User: How does this starting design, a 78-residue minibinder, sit on its target, a bacterial mRNA interferase?

Target: MNVGDIYWVNLAPTLGDEIKKTRPVVILNGGHSKHLKLAIVVPVTTWNPNWEGNPFFVCLEPSVSNALQKKSAIDCYQLRSLSHQRFLEKLGQINSAELDAVKKAVALILDIDPEHCT

Starting design: SRRLELIRALGSYGVEAQKTHDYEALVKSFVERYGVSEMALRLAEQAAREYEENGDPFFEARIRFLKALIEYLRRKLS

The predicted pose of the binder on its target:
Amino acid sequence: MNVGDIYWVNLAPTLGDEIKKTRPVVILNGGHSKHLKLAIVVPVTTWNPNWEGNPFFVCLEPSVSNALQKKSAIDCYQLRSLSHQRFLEKLGQINSAELDAVKKAVALILDIDPEHCT
Amino acid sequence: SRRLELIRALGSYGVEAQKTHDYEALVKSFVERYGVSEMALRLAEQAAREYEENGDPFFEARIRFLKALIEYLRRKLS
Repeated sequence: MNVGDIYWVNLAPTLGDEIKKTRPVVILNGGHSKHLKLAIVVPVTTWNPNWEGNPFFVCLEPSVSNALQKKSAIDCYQLRSLSHQRFLEKLGQINSAELDAVKKAVALILDIDPEHCT
Repeated sequence: SRRLELIRALGSYGVEAQKTHDYEALVKSFVERYGVSEMALRLAEQAAREYEENGDPFFEARIRFLKALIEYLRRKLS
């Protein structure tokens, strides 16, 4: 599991008539702890035209490397921690420009000022 | 668009190649469904270069599929 990887994950317990709810996520954390079975992720959702120009929804066009089937967005507001047990399979990866955009958006959401990183 | 359709297909066939390792069958299936075209060849070549540049062994089966497809398409387009 590497930074910028896209994985299919199960975001909900299987309940009643719902078979499984799966969604792509992008991995943001490196392997900083050998003991934690957690990944920090941002989910991928279907693109909404209203998000054009909004830096907190990073556009993902389908590419062979990301293997996405439709125009999508990384929803940086939905930053979350997931158990490795939720992870199903690797789908692909995002490119470096897309990853940089996500990192910048997450920093802004977390109110991190680049000038305070000294 | 035709370009977007081919991109989606190459991605999904690459994922399937990792599951089955059945490269010849996948090449035949891809060509039967999407045909032979210079655009498909160029997109497959670009994708293979990108995976090889990445160097992650996770993509090995996808690279093998793409190379088999490229060989087939080059032969048919020559």

Advisor: All structures and binding changes here are computed predictions, not measurements. The binder's first helix lies against a target loop at Pro62, Ser63, Val64 and Gln69. Its third helix meets target Val64, Ser65 and Gln93, while its fourth helix and the loop before it cover the target strand from Lys90 to Gln93. Each candidate makes replacements in the reference, the best binder so far.

User: Binder Ala47 rests on target Val64, and binder Phe58 on target Lys90. What is the net effect of p.Ala47Ile with p.Phe58Arg?

Advisor: A predicted net loss in binding, with no reliable placement on the target. Isoleucine may crowd Val64, or arginine may repel Lys90.

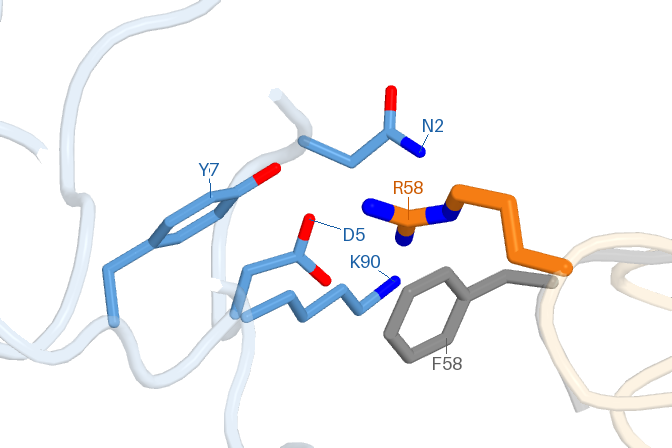
p.Phe58Arg overlaid on the reference pose, with the old side chain gray, the new one orange and target Asn2, Asp5, Tyr7 and Lys90 blue. These views use one predicted model apiece and draw its polar contacts as dashes; the text follows the consensus of the predictions, so the two can differ.

User: Binder Leu10 touches target Val64; binder Lys19 has no steady partner. True or false: p.Leu10Asp with p.Lys19His binds about as well as the reference?

Advisor: False; it is predicted to bind worse. Its pose is uncertain, but a charge beside the nonpolar Val64 is a plausible cost.

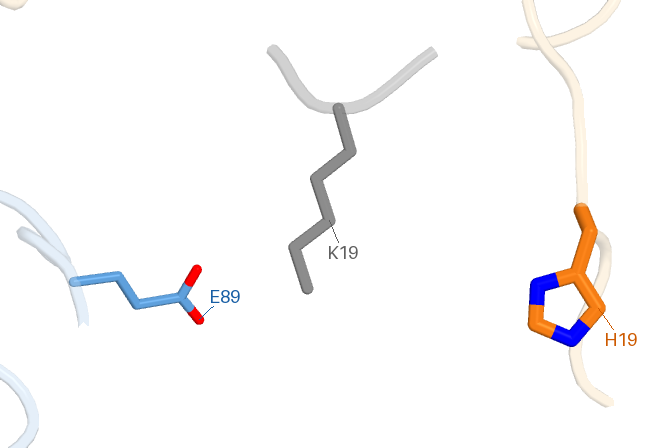
p.Lys19His overlaid on the reference pose, with target Glu89.

User: Binder Glu50 hydrogen-bonds to target Ser65. What happens to affinity with p.Glu50Asn, plus p.Phe58Trp at the contact with target Lys90?

Advisor: Predicted affinity falls, and no dependable pose emerges. Asparagine may be too short to reach Ser65, or tryptophan may fit poorly.

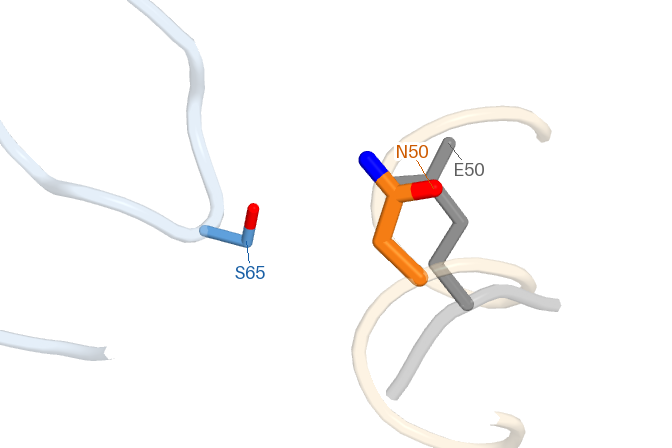
p.Glu50Asn, with target Ser65.

User: Would binding suffer from p.Lys19Asp, where there is no stable contact, with p.Glu50Met at the bond to target Ser65?

Advisor: Yes, modelled binding suffers. The new contacts are unresolved, though methionine would probably be a poor hydrogen-bond partner for serine.

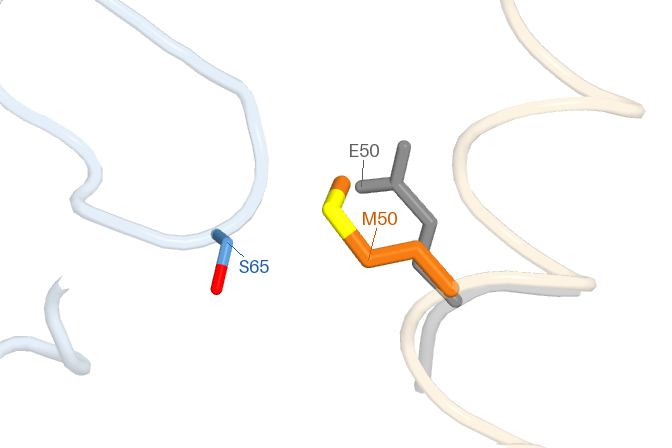
p.Glu50Met, with target Ser65.

User: Binder Asn54 touches and hydrogen-bonds to target Gln93, and binder Phe59 lies across target Lys90, Gly92 and Gln93. What is the net effect of p.Asn54Ser with p.Phe59Tyr?

Advisor: A large predicted gain, making this the reference. Ser54 only grazes Gln93, but Tyr59 keeps the packing and hydrogen-bonds to Lys90, Gln93 and the backbone of Gly92 and Gln93. Its hydroxyl probably suits the polar strand, although neither replacement is tested alone.

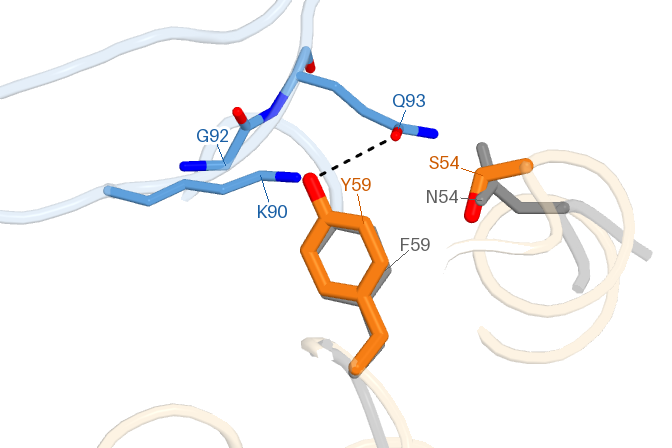
p.Phe59Tyr and p.Asn54Ser, with target Lys90, Gly92 and Gln93.

User: Binder Arg8 lies against target Gln69 and bonds to its backbone. True or false: p.Arg8Glu, with p.Phe58Glu at the contact with target Lys90, leaves binding about equal?

Advisor: False; predicted binding is far worse, with no trustworthy pose. Glutamate can neither donate arginine's hydrogen bond nor pack like a ring, which may outweigh any attraction to Lys90.

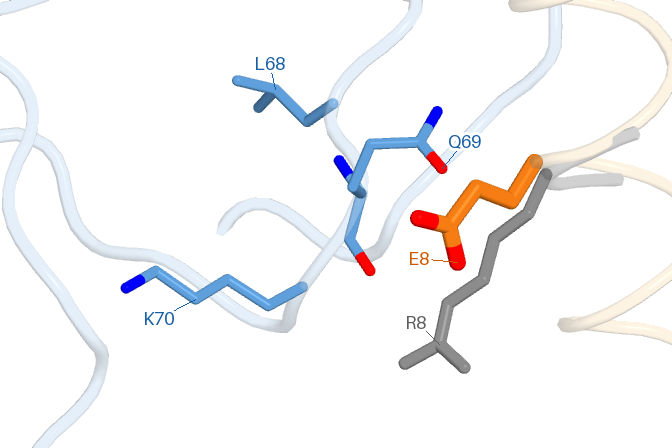
p.Arg8Glu overlaid on the reference pose, with target Leu68, Gln69 and Lys70.

User: Binder Leu10 rests on target Val64, which binder Gly11 only brushes. What happens to affinity with p.Leu10Tyr and p.Gly11Ala?

Advisor: Predicted affinity rises, and both carry forward. Tyr10 hardly reaches Val64, but Ala11 meets target Ala67, perhaps filling a small gap with its methyl group. Other contacts shift too: binder Phe58 gains target Leu91, for example, while binder Tyr59 loses its bond to target Lys90.

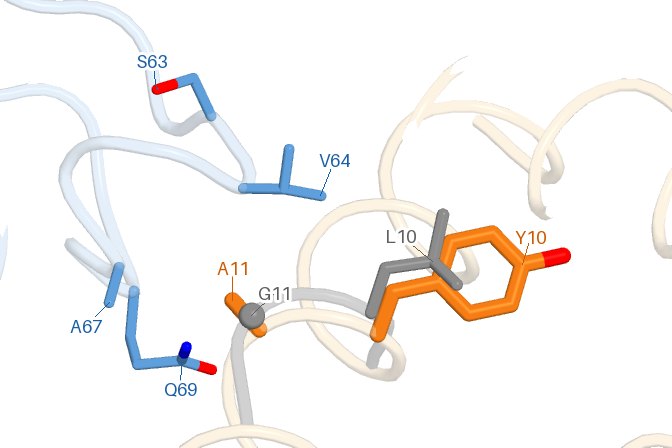
p.Gly11Ala and p.Leu10Tyr, with target Ser63, Val64, Ala67 and Gln69.

User: Binder Tyr10 skims target Val64, and binder Ala47 sits against it. Would binding suffer from p.Tyr10Leu with p.Ala47Gly?

Advisor: No, it is expected to hold steady, and the reference stays. Leu10 regains Val64 while Gly47 nearly lets go, so the two may offset each other.

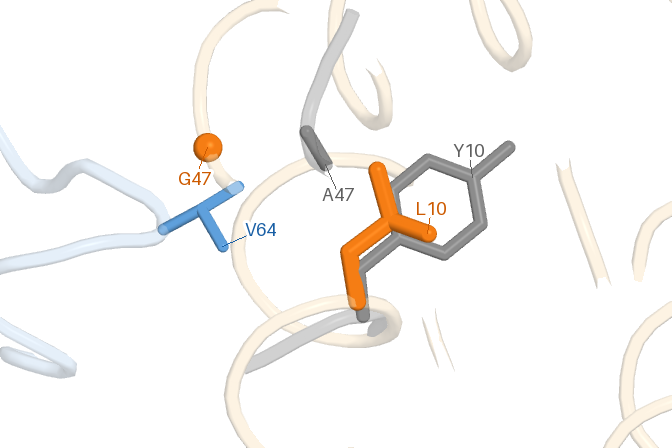
p.Tyr10Leu and p.Ala47Gly, with target Val64.

User: Binder Ala47 and Glu50 both touch target Val64, and Glu50 bonds to target Ser65. What is the net effect of p.Ala47Leu with p.Glu50Gln?

Advisor: A large predicted loss, without a credible pose. Leucine may be too bulky here, and neutral glutamine may hold the serine hydroxyl less well.

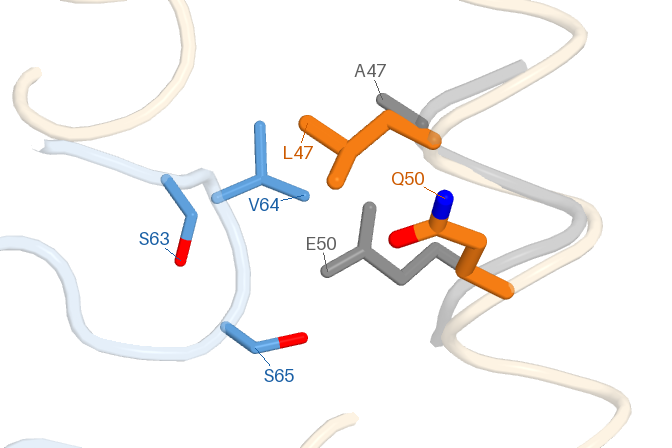
p.Glu50Gln and p.Ala47Leu overlaid on the reference pose, with target Ser63, Val64 and Ser65.

User: Binder Arg8 bonds to the target backbone at Gln69, binder Tyr51 at Val64, and binder Arg62 at Val64 and Leu91. Binder Phe58 covers target Lys90 and Leu91. True or false: combining p.Arg8Leu, p.Tyr51Ile, p.Phe58Ile and p.Arg62Phe leaves binding about equal?

Advisor: False; modelled binding is far worse, and the placement is uncertain. The new side chains cannot form hydrogen bonds, a likely cost, but none can be singled out.

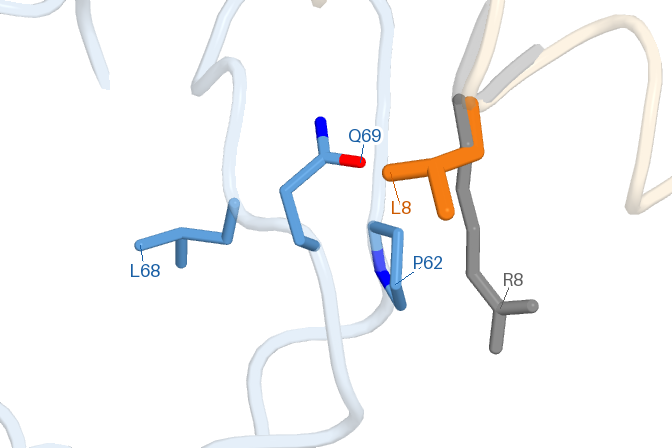
p.Arg8Leu overlaid on the reference pose, with target Pro62, Leu68 and Gln69.

User: Binder Leu4 touches target Pro62, and binder Tyr59 now bonds to the target backbone at Ser65 and Gln93. What happens to affinity with p.Leu4Phe and p.Tyr59Thr, plus p.Glu50Phe at target Val64 and Ser65 and p.Phe58Trp at target Lys90 and Leu91?

Advisor: Predicted affinity falls sharply, leaving no clear pose. Phenylalanine cannot replace glutamate's hydrogen bond, and threonine probably lacks tyrosine's reach.

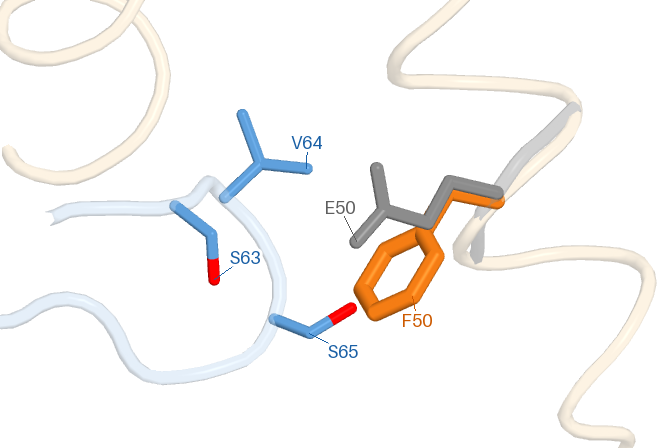
p.Glu50Phe overlaid on the reference pose, with target Ser63, Val64 and Ser65.

User: Binder Ala11 touches target Ala67, while binder Tyr51 leans on target Val64 and bonds to its backbone. Would binding suffer from p.Ala11Tyr with p.Tyr51Val?

Advisor: Yes, predicted binding suffers greatly. Tyr11 contacts target Asn66 and Ala67 and bonds to the backbone of target Leu91, while binder Arg62 loses its own bond there. Val51 still touches Val64, without the hydrogen bond. The large ring at position 11 may disturb the fit despite its new contacts.

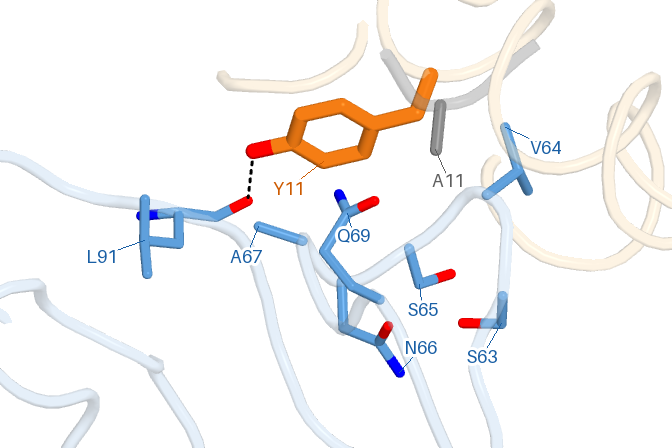
p.Ala11Tyr, with target Val64, Asn66, Ala67, Leu91 and nearby residues.

User: Binder Asp56 forms a salt bridge with target Lys90, bonds to target Gln93 and sits near the like-charged target Asp5. What is the net effect of p.Asp56Lys, with p.Phe58Val at the contact with target Lys90 and Leu91?

Advisor: A large computed loss in binding, with the pose unresolved. Giving up both the salt bridge and the ring beside Lys90 probably outweighs any relief near Asp5.

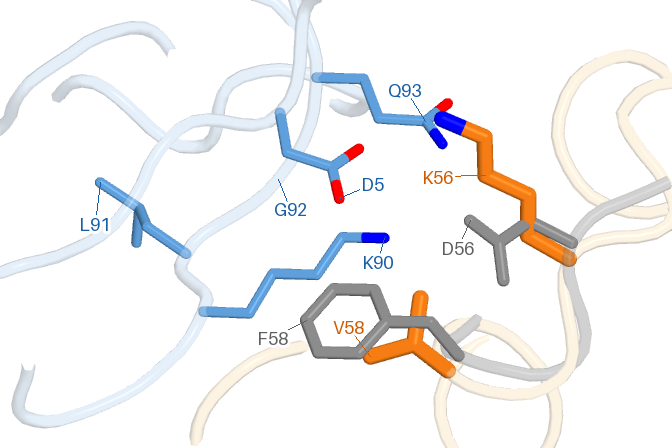
p.Asp56Lys and p.Phe58Val overlaid on the reference pose, with target Asp5 and Lys90 through Gln93.

User: Binder Tyr51 bonds to the target backbone at Val64, and binder Tyr59 at Ser65 and Gln93. True or false: p.Tyr51Gly with p.Tyr59Ser binds about as well as the reference?

Advisor: False; it is predicted to bind far worse and cannot be placed reliably. Removing both rings probably strips away packing along with those bonds.

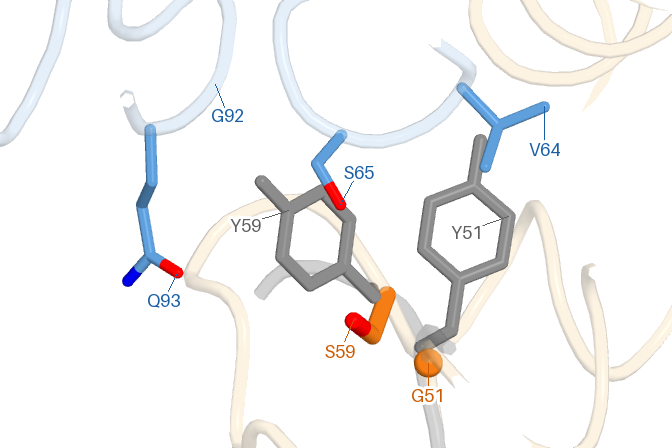
p.Tyr59Ser and p.Tyr51Gly overlaid on the reference pose, with target Val64, Ser65, Gly92 and Gln93.

User: Binder Ala11 meets target Ala67, and binder Ala47 meets target Val64. What happens to affinity with p.Ala11Leu and p.Ala47Ile?

Advisor: Modelled affinity falls steeply. Both new side chains touch Val64, and Leu11 keeps Ala67, but binder Leu4, Ile7 and Arg8 lose their packing against target Pro62, Ser63 and Gln69. The added bulk may wedge the first helix away from the loop.

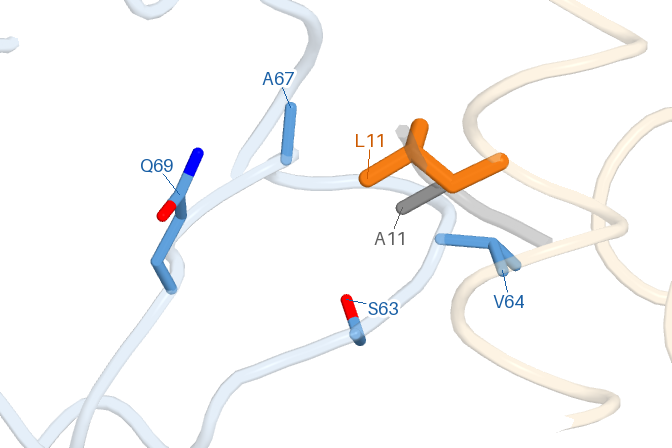
p.Ala11Leu, with target Ser63, Val64, Ala67 and Gln69.

User: Binder Arg8 bonds to the backbone of target Gln69. At target Val64, binder Tyr10 grazes, Ala47 packs and Tyr51 both packs and hydrogen-bonds. Would binding suffer from p.Arg8Lys, p.Tyr10Leu, p.Ala47Gly and p.Tyr51Leu together?

Advisor: No, predicted binding improves, and this becomes the reference. Lys8 keeps Gln69, adds a bond to it through its own backbone and reaches target Pro62. Leu10 rests on Val64, Gly47 scarcely meets it, and Leu51 lies against target Ser65. Binder Tyr59 regains bonds to target Gly92 and Gln93. The replacements at 10 and 47 are neutral as a pair, so Lys8, Leu51 or both probably supply the gain.

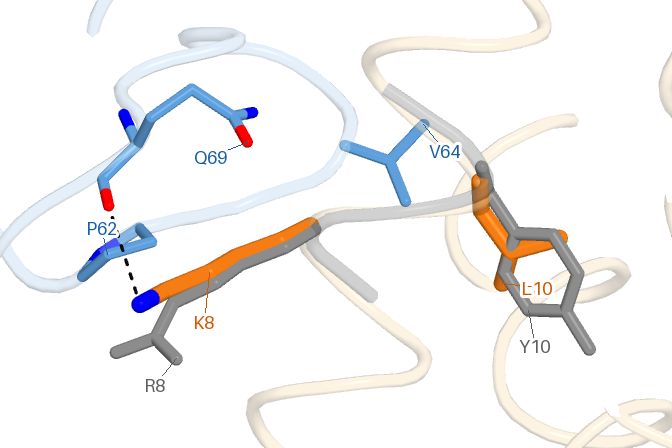
p.Arg8Lys and p.Tyr10Leu, with target Pro62, Val64 and Gln69.

User: Which candidate ranks highest, and what does this target want?

Advisor: That last one, predicted to bind far better than the start. It carries p.Arg8Lys, p.Gly11Ala, p.Ala47Gly, p.Tyr51Leu, p.Asn54Ser and p.Phe59Tyr.

Final design: SRRLELIKALASYGVEAQKTHDYEALVKSFVERYGVSEMALRLAEQGARELEESGDPFYEARIRFLKALIEYLRRKLS

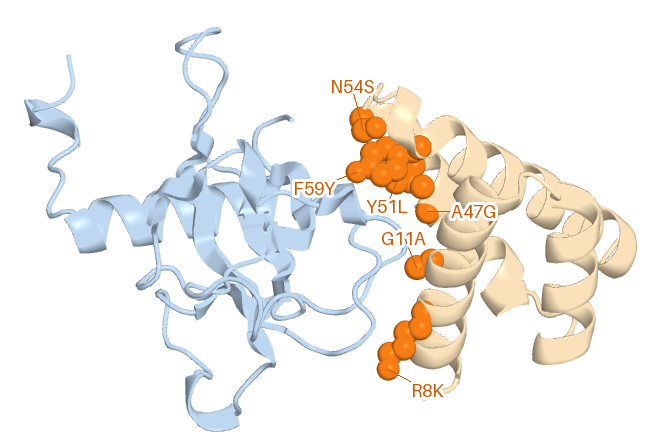
The final complex, with the target pale blue, the binder pale orange and side chains that differ from the start as orange spheres.

Along the target strand from Lys90 to Gln93, the predictions favor a binder with Tyr59 for packing and hydrogen bonds, Phe58 for nonpolar contact, Asp56 for the salt bridge and Arg62 for a backbone bond. Against the target loop, they favor nonpolar binder residues at 4, 7 and 10, lysine or arginine at 8, and glutamate at 50. Small side chains suit 11 and 47: alanine at the first, alanine or glycine at the second. Position 51 accepts leucine or tyrosine, so its hydrogen bond appears dispensable.

The predictions disfavor bulk at 11 or 47, acids at 8 or 10, charge reversal at 56, short side chains at 59, and every tested replacement of Glu50 or Phe58. Because the replacements all come in groups, these preferences for single positions remain inferences.